Antibody Fv designs against a cystatin from Colubroidea

Target sequence: IPGGLSPRDVTDPDVQEAAAFAVEKYNAGSKNDYYFKERRVVEAQSQVVSGVKYYLMMELLKTTCKKTVGRPKGYQEIQNCNLPPENQQEEITCRFEVWSRPWLPSTSLTK

Starting Fv, each chain numbered sequentially: VH: QVQLVQSGAEVRKPGASVKVSCKASGDSFSIYGYSWVRQAPGQGLEWMGSIFPLIGTPAYAQKFQGRVTITADESTSTAYMELSSLRSEDTAIYYCARLSQFSRAFRSWGKGTLVTVSS VL: DIQMTQSPSTLSASIGDRVTITCRASEGIDDNLAWYQQKPGKAPKLLIYKADFLASGAPSRFSGSGSGTDFTLTISSLQPDDFATYYCQQVYTFPFTFGGGTKLEIK

Backbone model:
Amino acid sequence: IPGGLSPRDVTDPDVQEAAAFAVEKYNAGSKNDYYFKERRVVEAQSQVVSGVKYYLMMELLKTTCKKTVGRPKGYQEIQNCNLPPENQQEEITCRFEVWSRPWLPSTSLTK
Amino acid sequence: QVQLVQSGAEVRKPGASVKVSCKASGDSFSIYGYSWVRQAPGQGLEWMGSIFPLIGTPAYAQKFQGRVTITADESTSTAYMELSSLRSEDTAIYYCARLSQFSRAFRSWGKGTLVTVSS
Amino acid sequence: DIQMTQSPSTLSASIGDRVTITCRASEGIDDNLAWYQQKPGKAPKLLIYKADFLASGAPSRFSGSGSGTDFTLTISSLQPDDFATYYCQQVYTFPFTFGGGTKLEIK
Repeated sequence: IPGGLSPRDVTDPDVQEAAAFAVEKYNAGSKNDYYFKERRVVEAQSQVVSGVKYYLMMELLKTTCKKTVGRPKGYQEIQNCNLPPENQQEEITCRFEVWSRPWLPSTSLTK
Repeated sequence: QVQLVQSGAEVRKPGASVKVSCKASGDSFSIYGYSWVRQAPGQGLEWMGSIFPLIGTPAYAQKFQGRVTITADESTSTAYMELSSLRSEDTAIYYCARLSQFSRAFRSWGKGTLVTVSS
Repeated sequence: DIQMTQSPSTLSASIGDRVTITCRASEGIDDNLAWYQQKPGKAPKLLIYKADFLASGAPSRFSGSGSGTDFTLTISSLQPDDFATYYCQQVYTFPFTFGGGTKLEIK
């Protein structure tokens, strides 16, 4: 089983958690002044390695929430952000790799 | 959703051992972590230990180190907890729980197994 | 070991009240905090994970907040079904310790 890619249901709670993490990491690393929120997970795959890697293709939408110097918004706050009118919406498609190794400290879960 | 089915209630005398099973229904047993939590009558929740079948090495609370053995059998999708040198204060309900992949929260719980230690 | 201190140990409140339960970690745990509800004779049920994510199947009147060492669980409008004991748990590092619990009594 190791080394093979397995399709995953996009509604799977594990995929949903991976997607939430991916959105937070994207916004933290992005230089855009506005938060991008999850529109949907297009597809998901997983791979048993030293842990489980999740490969996500996601559509993100630019919101009207501007990043501030205070505490960054978490996933739940980002998802509550409003969108601009439909004719002004900016959508991007991103691929993410998220690596789950729950036996390690939480700060080492990523990529 | 996963269903965790635990073995039935046990009665033991002090000094004996007990082994409780937790069968996971559903896919991909080995990629999740499994924890054992006990609750003595009228008391709170107490984490005993966890196992992650992918790496095979359990982690134990210091209080139980030397008396608890947590194992996983991938072929039967079953986690086990064995507690030895039983004392009356080990009388409790013993729960198994499955950890979520990223948050490590205990998302699914078994119904618990009552272990009674009496002379 | 990271100790989790819940307060209050017992809380009485009326239907419709806003209820807040607190949990303090002895060391920083970032957002690695879960909340569980346990009714008499039943296994615990996950309510909140990662400090502020509502678990699937949990009522929307429940919310969580906090990071680092100080965390809260809030019930926006108390319902009869919310009579239970609530536990916090850190899942930052082994051992994954629980708080002592808060028994919520509805008046």

All structures and binding outcomes here were predicted by computation, and none was measured.

The first mutant combined H:Phe52Ala, H:Ser100Thr and H:Phe102Leu (H: and L: mark the antibody's heavy and light chains; unprefixed residues are the target's). H:Phe52 had rested on Pro102 and Trp103, H:Ser100 had grazed Glu17, and H:Phe102 had lain against Glu17, Ala18, Tyr54, Val98 and Ser100. Predicted binding trailed far behind that of the starting design, which remained the current lead. No reliable complex emerged, possibly because two aromatic anchors were removed together.

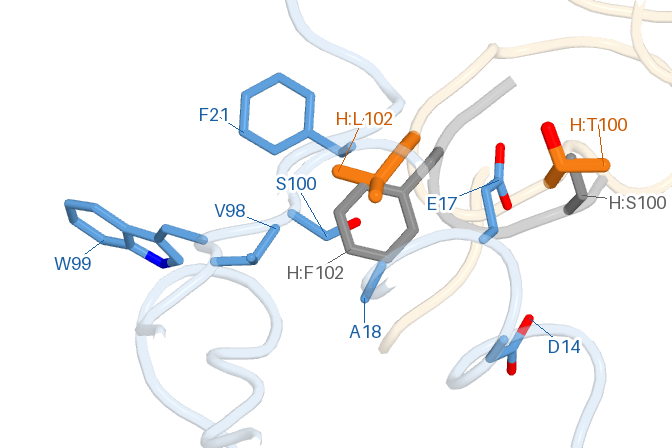
H:Phe102Leu and H:Ser100Thr near Glu17, Ala18 and Val98, with old side chains gray, new ones orange and target residues blue. In every panel, a dashed line is a polar contact in that particular model; only those that persist from model to model count as bonds in the text.

Next came H:Ser100His, H:Phe102Met and L:Leu54Glu, changing the same two CDR-H3 positions and a leucine that brushed Gln76. In our computational screen, they were predicted to weaken binding greatly. Again the antibody found no dependable placement. Flexible methionine may be a poor substitute for a flat ring, though the other edits could share the blame.

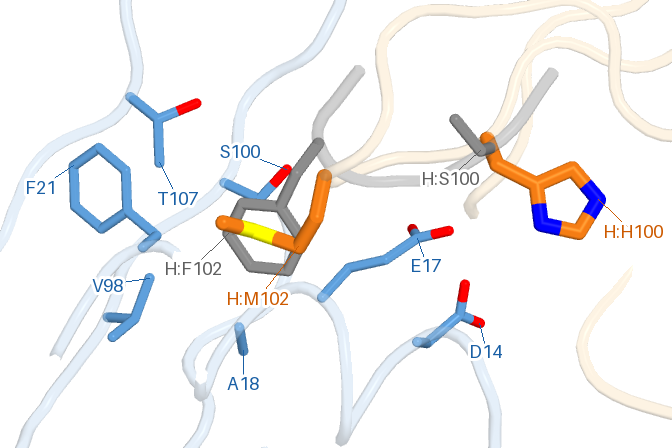
H:Phe102Met and H:Ser100His near Asp14, Glu17, Phe21 and Val98.

H:Ser28Asn and H:Pro58Ala, both at positions without steady contacts, accompanied H:Gln101Asn, where glutamine had touched Asp14 and hydrogen-bonded to Ser100. Under these edits, modelled affinity held about steady, and the current lead stayed. Asparagine kept the Ser100 bonds, met Val52 and bonded to Tyr54, while H:Arg104 lost its bond to the Pro102 backbone. Gains and losses may have cancelled.

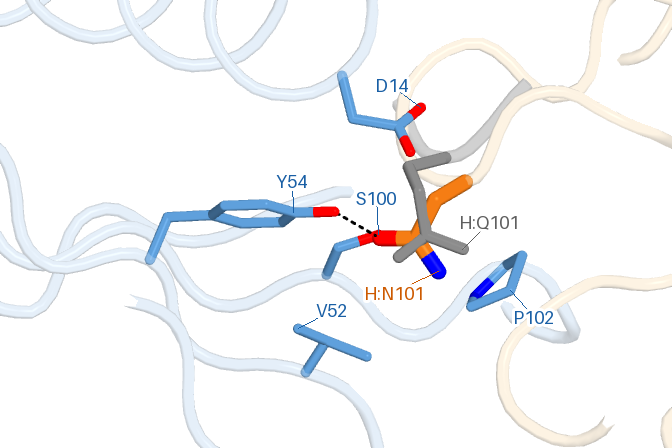
H:Gln101Asn beside Asp14, Val52, Tyr54 and Ser100.

H:Ser28Asn was then paired with L:Ala55Asp, another position without steady contact. Predicted binding by this mutant surpassed that of the starting design, making it the current lead. H:Asn28 only grazed Arg8 and L:Asp55 stayed clear of the target, but hydrogen bonds appeared from H:Tyr32 to Arg8, the H:Gln101 backbone to Asp14, and H:Ser103 to Glu17. The benefit was probably indirect, through better seating of the loops.

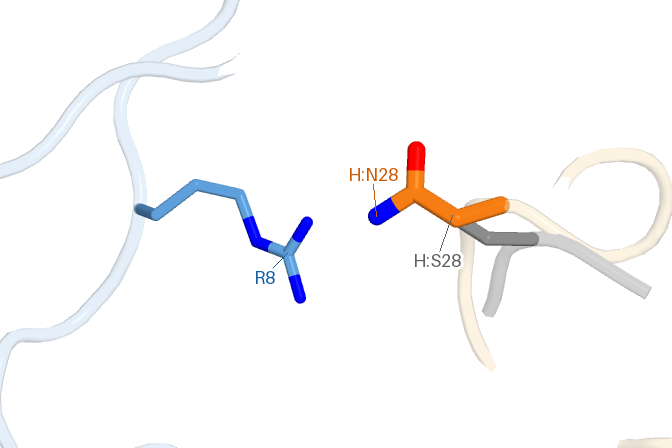
H:Ser28Asn near Arg8.

H:Gln101Met and L:Phe53Ser replaced the glutamine lying against Asp14, Tyr54 and Ser100 and a CDR-L2 ring resting on Ala20, Tyr75 and Gln76. The pair was predicted to weaken binding and was dropped. Methionine packed against Val52, Tyr54 and Ser100, but serine scarcely reached Glu24, and H:Tyr32 lost Arg8 and Asp14. Uncovering the Tyr75 patch was one plausible cost.

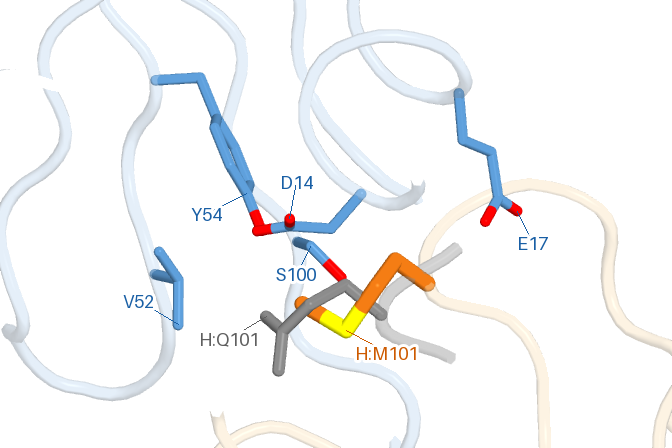
H:Gln101Met among Asp14, Glu17, Val52, Tyr54 and Ser100.

The next mutant carried H:Ile31Leu, H:Arg104Lys and L:Leu54Val. H:Ile31 had touched Val52, and L:Leu54 had no steady partner. H:Arg104 had bonded to the backbone of Pro102 and Leu104 and packed on Pro102 and Leu109. Under these edits, computed affinity went down. H:Leu31 added Val48 and lysine kept both backbone bonds, but the Leu109 contact went, as did the packing of H:Gln101 on Ser100. Arginine's broad, flat tip may suit this loop better than lysine's amine.

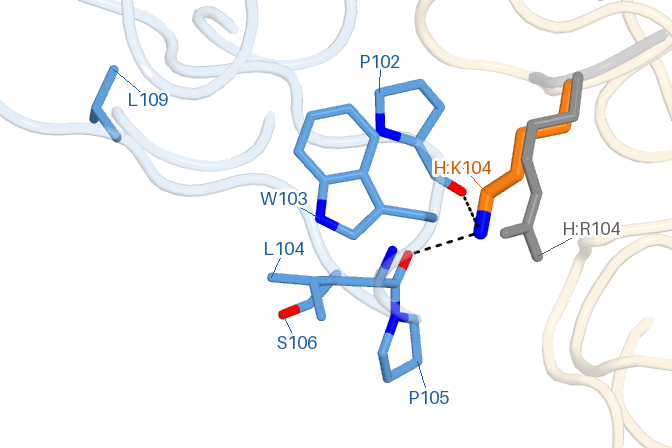
H:Arg104Lys beside Pro102, Leu104 and Leu109.

H:Gln101Met returned with H:Ser100Ala, whose serine had grazed Asp14 and Glu17, and L:Val91Thr, whose valine had no steady contact. Predicted binding exceeded that of the current lead, and all three edits were kept. Methionine retained the backbone bonds to Asp14 and Ser100 and added Val52 to glutamine's packing partners. Alanine still only grazed the target, while the L:Thr91 backbone bonded to Ser106. Since H:Met101 had also appeared in a weaker mutant, its value seemed to depend on the accompanying edits.

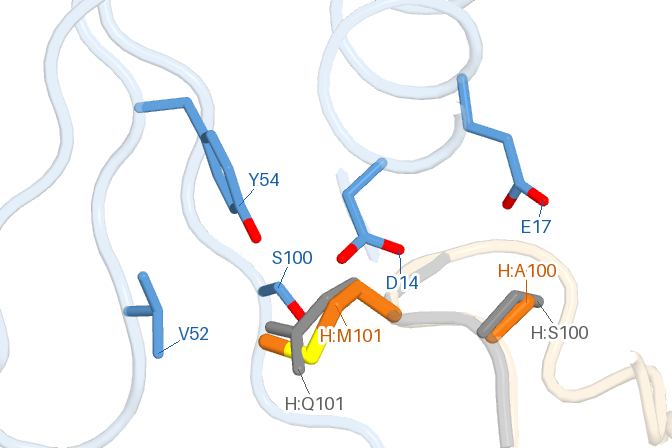
H:Gln101Met and H:Ser100Ala near Asp14, Val52, Tyr54 and Ser100.

H:Tyr32Trp, L:Phe53Ile and L:Phe94Asp followed. H:Tyr32 had hydrogen-bonded to Asp14, L:Phe53 had covered Ala20, Tyr75 and Gln76, and L:Phe94 had brushed Trp103. Our screen predicted stronger binding, so this mutant became the current lead. Tryptophan packed on Asp14, isoleucine kept only Tyr75, and aspartate made no steady contact. H:Met101 also lost its backbone bond to Asp14, and L:Asp52 sat near the like-charged Glu77. These contacts did not explain the gain.

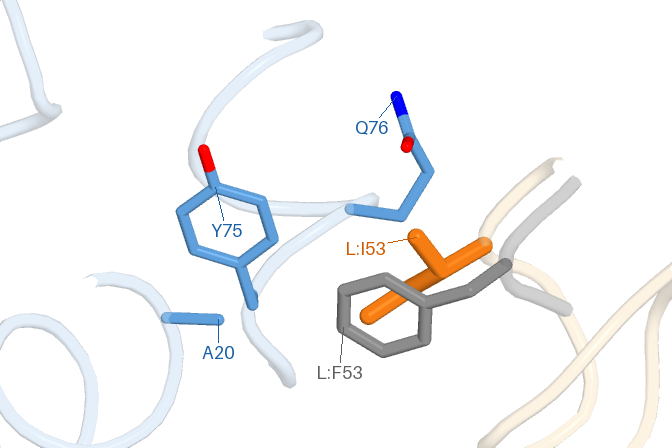
L:Phe53Ile near Ala20, Tyr75 and Gln76.

H:Arg104Ser, L:Asp30Phe and L:Ile53Val altered the arginine bonded to Pro102, Leu104 and Ser106, an aspartate without steady contact, and the isoleucine on Tyr75. Expected affinity fell sharply, and no trustworthy complex was obtained. Serine was probably too short to reach arginine's partners.

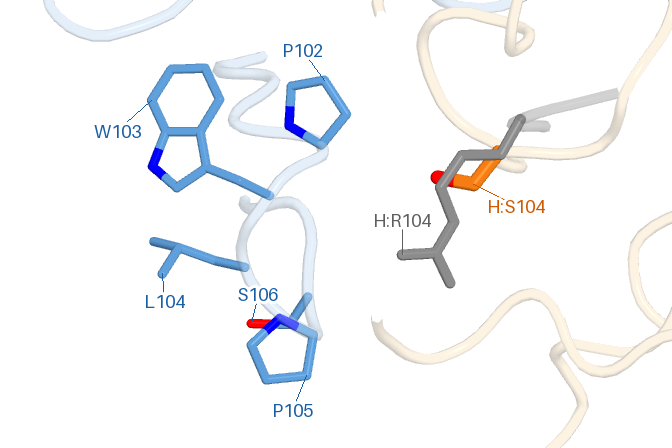
H:Arg104Ser beside the loop from Pro102 to Ser106.

Another mutant joined H:Ile55Leu, H:Met101Gln and L:Ile53Tyr. The old residues had packed, respectively, on Trp103, on Asp14, Val52 and Ser100, and on Tyr75. Predicted binding lagged far behind that of the current lead. Leucine kept Trp103, and tyrosine bonded to Glu24 and the Tyr75 backbone. Glutamine, however, gave up Val52 and met Glu17, while H:Ser103 lost both its bonds to Glu17. The new polar contacts may have come at the expense of CDR-H3's fit.

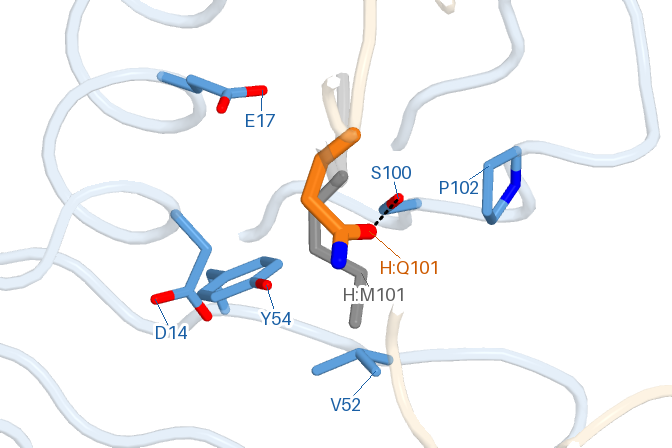
H:Met101Gln among Asp14, Glu17, Val52 and Ser100.

H:Phe52Ile, H:Phe102Leu and L:Asp52Trp were tried together. H:Phe52 had covered Pro102 and Trp103, and L:Asp52 had touched Gln76. H:Phe102 by now contacted Glu17, Ala18, Phe21, Tyr54 and Val98 through Ser100. The edits were predicted to weaken binding severely. Isoleucine lost Trp103, and leucine lost Phe21, Tyr54 and Trp99. Tryptophan packed on Glu77, and H:Arg98 and H:Arg107 formed salt bridges with Asp14, but these apparently could not replace the aromatic packing.

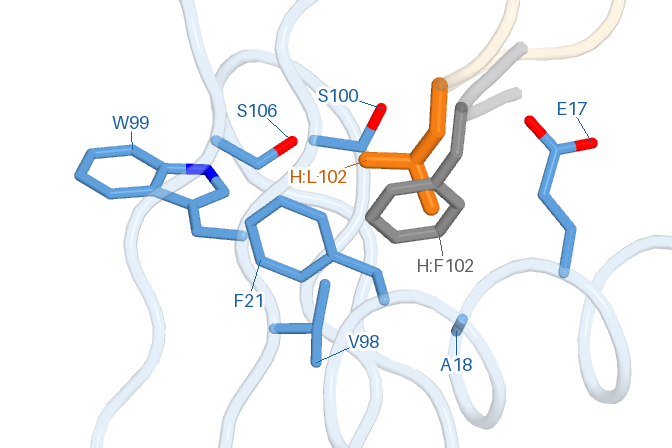
H:Phe102Leu near Glu17, Ala18, Phe21, Val98 and Trp99.

H:Phe102Tyr added a hydroxyl to that same ring, while L:Tyr92Leu replaced a residue that packed on Ser106 and bonded to it through the backbone. Under this pair, modelled affinity dropped steeply. H:Tyr102 touched only Phe21 and Thr107, and L:Leu92 lost Ser106. The largely nonpolar site between the target's helix and sheet may have had no room or partner for a hydroxyl.

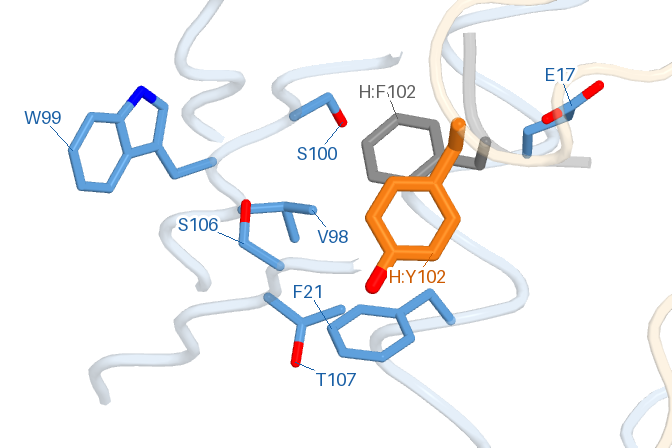
H:Phe102Tyr near Glu17, Phe21, Val98 and Thr107.

H:Phe52Arg, L:Asn32Gly and L:Ile53Lys changed the ring on Pro102 and Trp103, an asparagine grazing Ser106, and the isoleucine on Tyr75. Predicted binding fell far short of that of the current lead. Arginine kept only Pro102, glycine made no steady contact, and lysine traded Tyr75 for Ala20 and a salt bridge with Glu24. Bonds from H:Phe102 to Glu17 and H:Arg104 to Leu104 also disappeared. An exposed ion pair was probably poor compensation for the lost hydrophobic contacts.

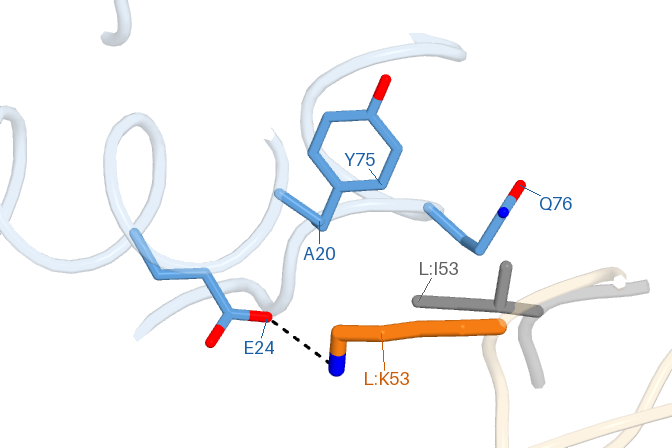
L:Ile53Lys near Ala20, Glu24 and Tyr75.

H:Leu54Phe, at a leucine resting on Trp103, came with L:Asn32Ser and L:Tyr92Phe, both at residues touching Ser106. Our screen predicted essentially unchanged binding, and the edits were not kept. Phenylalanine at H:54 held Trp103 and added Ser50, and L:Lys50 paired with Glu24, while both edited light-chain residues lost Ser106. Either those Ser106 contacts mattered little or the gains offset them.

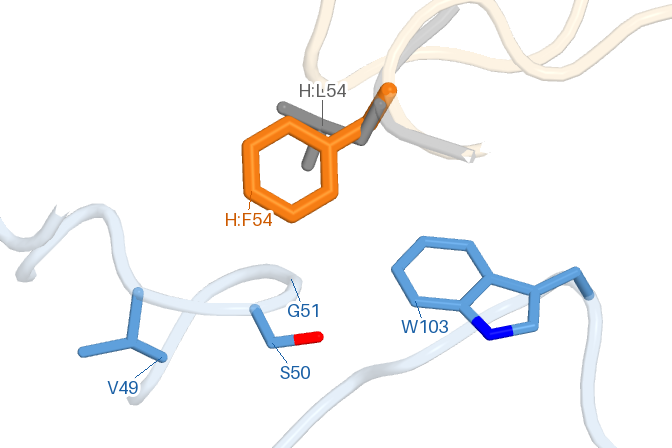
H:Leu54Phe beside Ser50, Gly51 and Trp103.

H:Ile55Gln and H:Ser103Tyr replaced an isoleucine on Trp103 and a serine bonded to Glu17 through both backbone and side chain. Computed affinity went down sharply. Glutamine still touched Trp103. Tyrosine kept the backbone bond to Glu17 and bonded to the Phe21 backbone, but lost serine's side-chain bond, and H:Arg104 came away from Pro102. The bulky ring may have shifted its neighbor out of place.

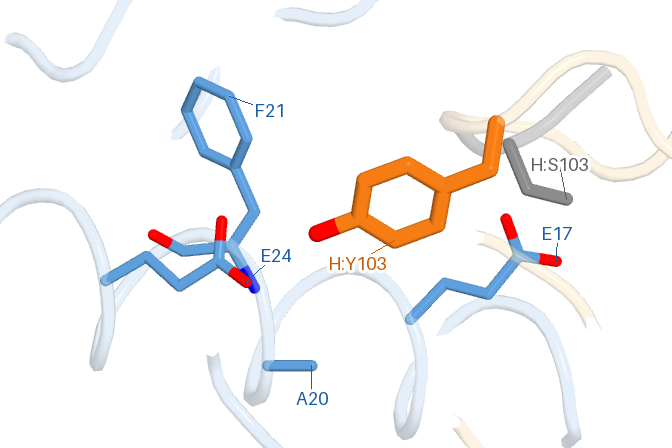
H:Ser103Tyr near Glu17, Ala20, Phe21 and Glu24.

H:Arg104Met was paired with L:Tyr49Ala, exchanging the arginine bonded to Pro102, Leu104 and Ser106 and a framework tyrosine packed on Glu17. Predicted binding was far weaker than that of the current lead, with no credible docked arrangement. Methionine has length but cannot donate side-chain hydrogen bonds, and alanine probably left Glu17 less covered. Either change could have been responsible.

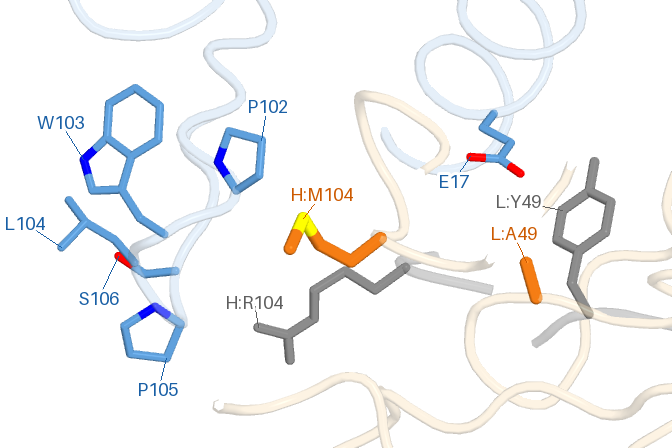
H:Arg104Met and L:Tyr49Ala with Glu17 and the loop from Pro102 to Ser106.

H:Leu54Glu, L:Ile53Val and L:Tyr92Val altered residues packed on Trp103, Tyr75 and Ser106, respectively. They were predicted to weaken binding. Glutamate still lay on Trp103, but L:Val53 merely brushed Gln76 and L:Val92 lost Ser106. H:Phe102 also lost Phe21, and H:Arg104 its bond to Pro102. A charge against the indole and smaller light-chain side chains may together have loosened the fit.

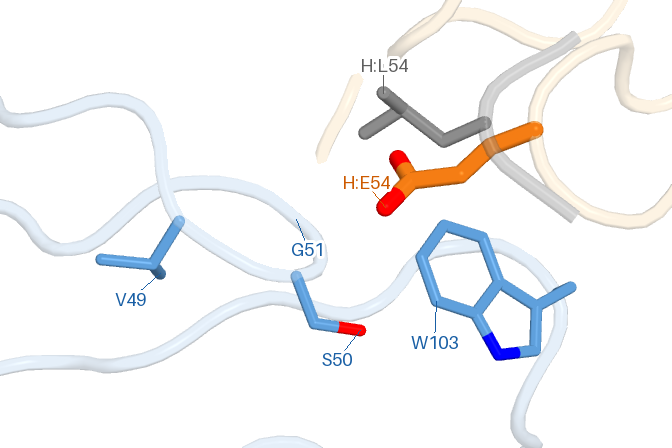
H:Leu54Glu beside Val49, Ser50, Gly51 and Trp103.

The best design overall was therefore the eighth mutant, carrying H:Ser28Asn, H:Tyr32Trp, H:Ser100Ala, H:Gln101Met, L:Phe53Ile, L:Ala55Asp, L:Val91Thr and L:Phe94Asp. Its interface was modelled with confidence, and its predicted binding was far stronger than that of the starting design.

Final sequence: VH: QVQLVQSGAEVRKPGASVKVSCKASGDNFSIWGYSWVRQAPGQGLEWMGSIFPLIGTPAYAQKFQGRVTITADESTSTAYMELSSLRSEDTAIYYCARLAMFSRAFRSWGKGTLVTVSS VL: DIQMTQSPSTLSASIGDRVTITCRASEGIDDNLAWYQQKPGKAPKLLIYKADILDSGAPSRFSGSGSGTDFTLTISSLQPDDFATYYCQQTYTDPFTFGGGTKLEIK

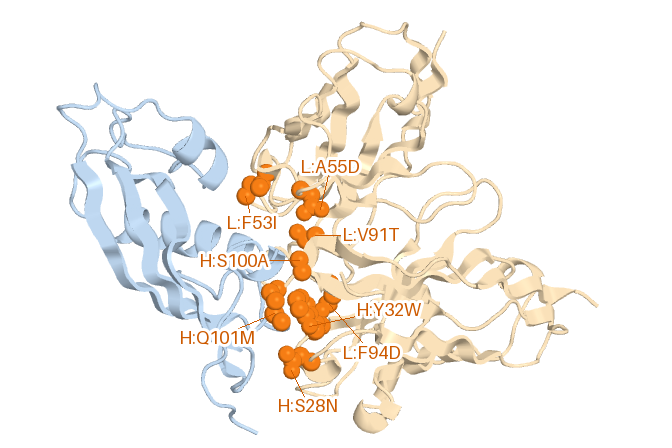
The final complex, with the target pale blue, the binder pale orange and side chains that differ from the start as orange spheres.

Every mutant combined several edits, so preferences at single positions remained inferences. The predictions favored an interface centered on CDR-H3, with phenylalanine at H:102 between the target's helix (Glu17, Ala18, Phe21) and sheet (Tyr54, Val98 to Ser100). Mutants with leucine, methionine or tyrosine there all fared far worse. They also favored arginine at H:104, donating hydrogen bonds to the Pro102 to Ser106 loop, and a small hydrogen-bonding serine at H:103. That serine shared Glu17 with L:Tyr49 and the salt bridge from H:Arg107, which was never edited.

Around this center, the predictions favored hydrophobic cover: phenylalanine at H:52 on Pro102 and Trp103, nonpolar residues at H:54 and H:55 on Trp103, and isoleucine at L:53 on Tyr75. Methionine at H:101 against Val52 and tryptophan at H:32 against Asp14 suited the best combination, though neither earned separate credit. The changes to avoid, on these predictions, were replacing the H:52 or H:102 rings, removing the H:104 arginine, crowding H:103, and giving up hydrophobic packing for polar contacts or salt bridges with Asp14 or Glu24.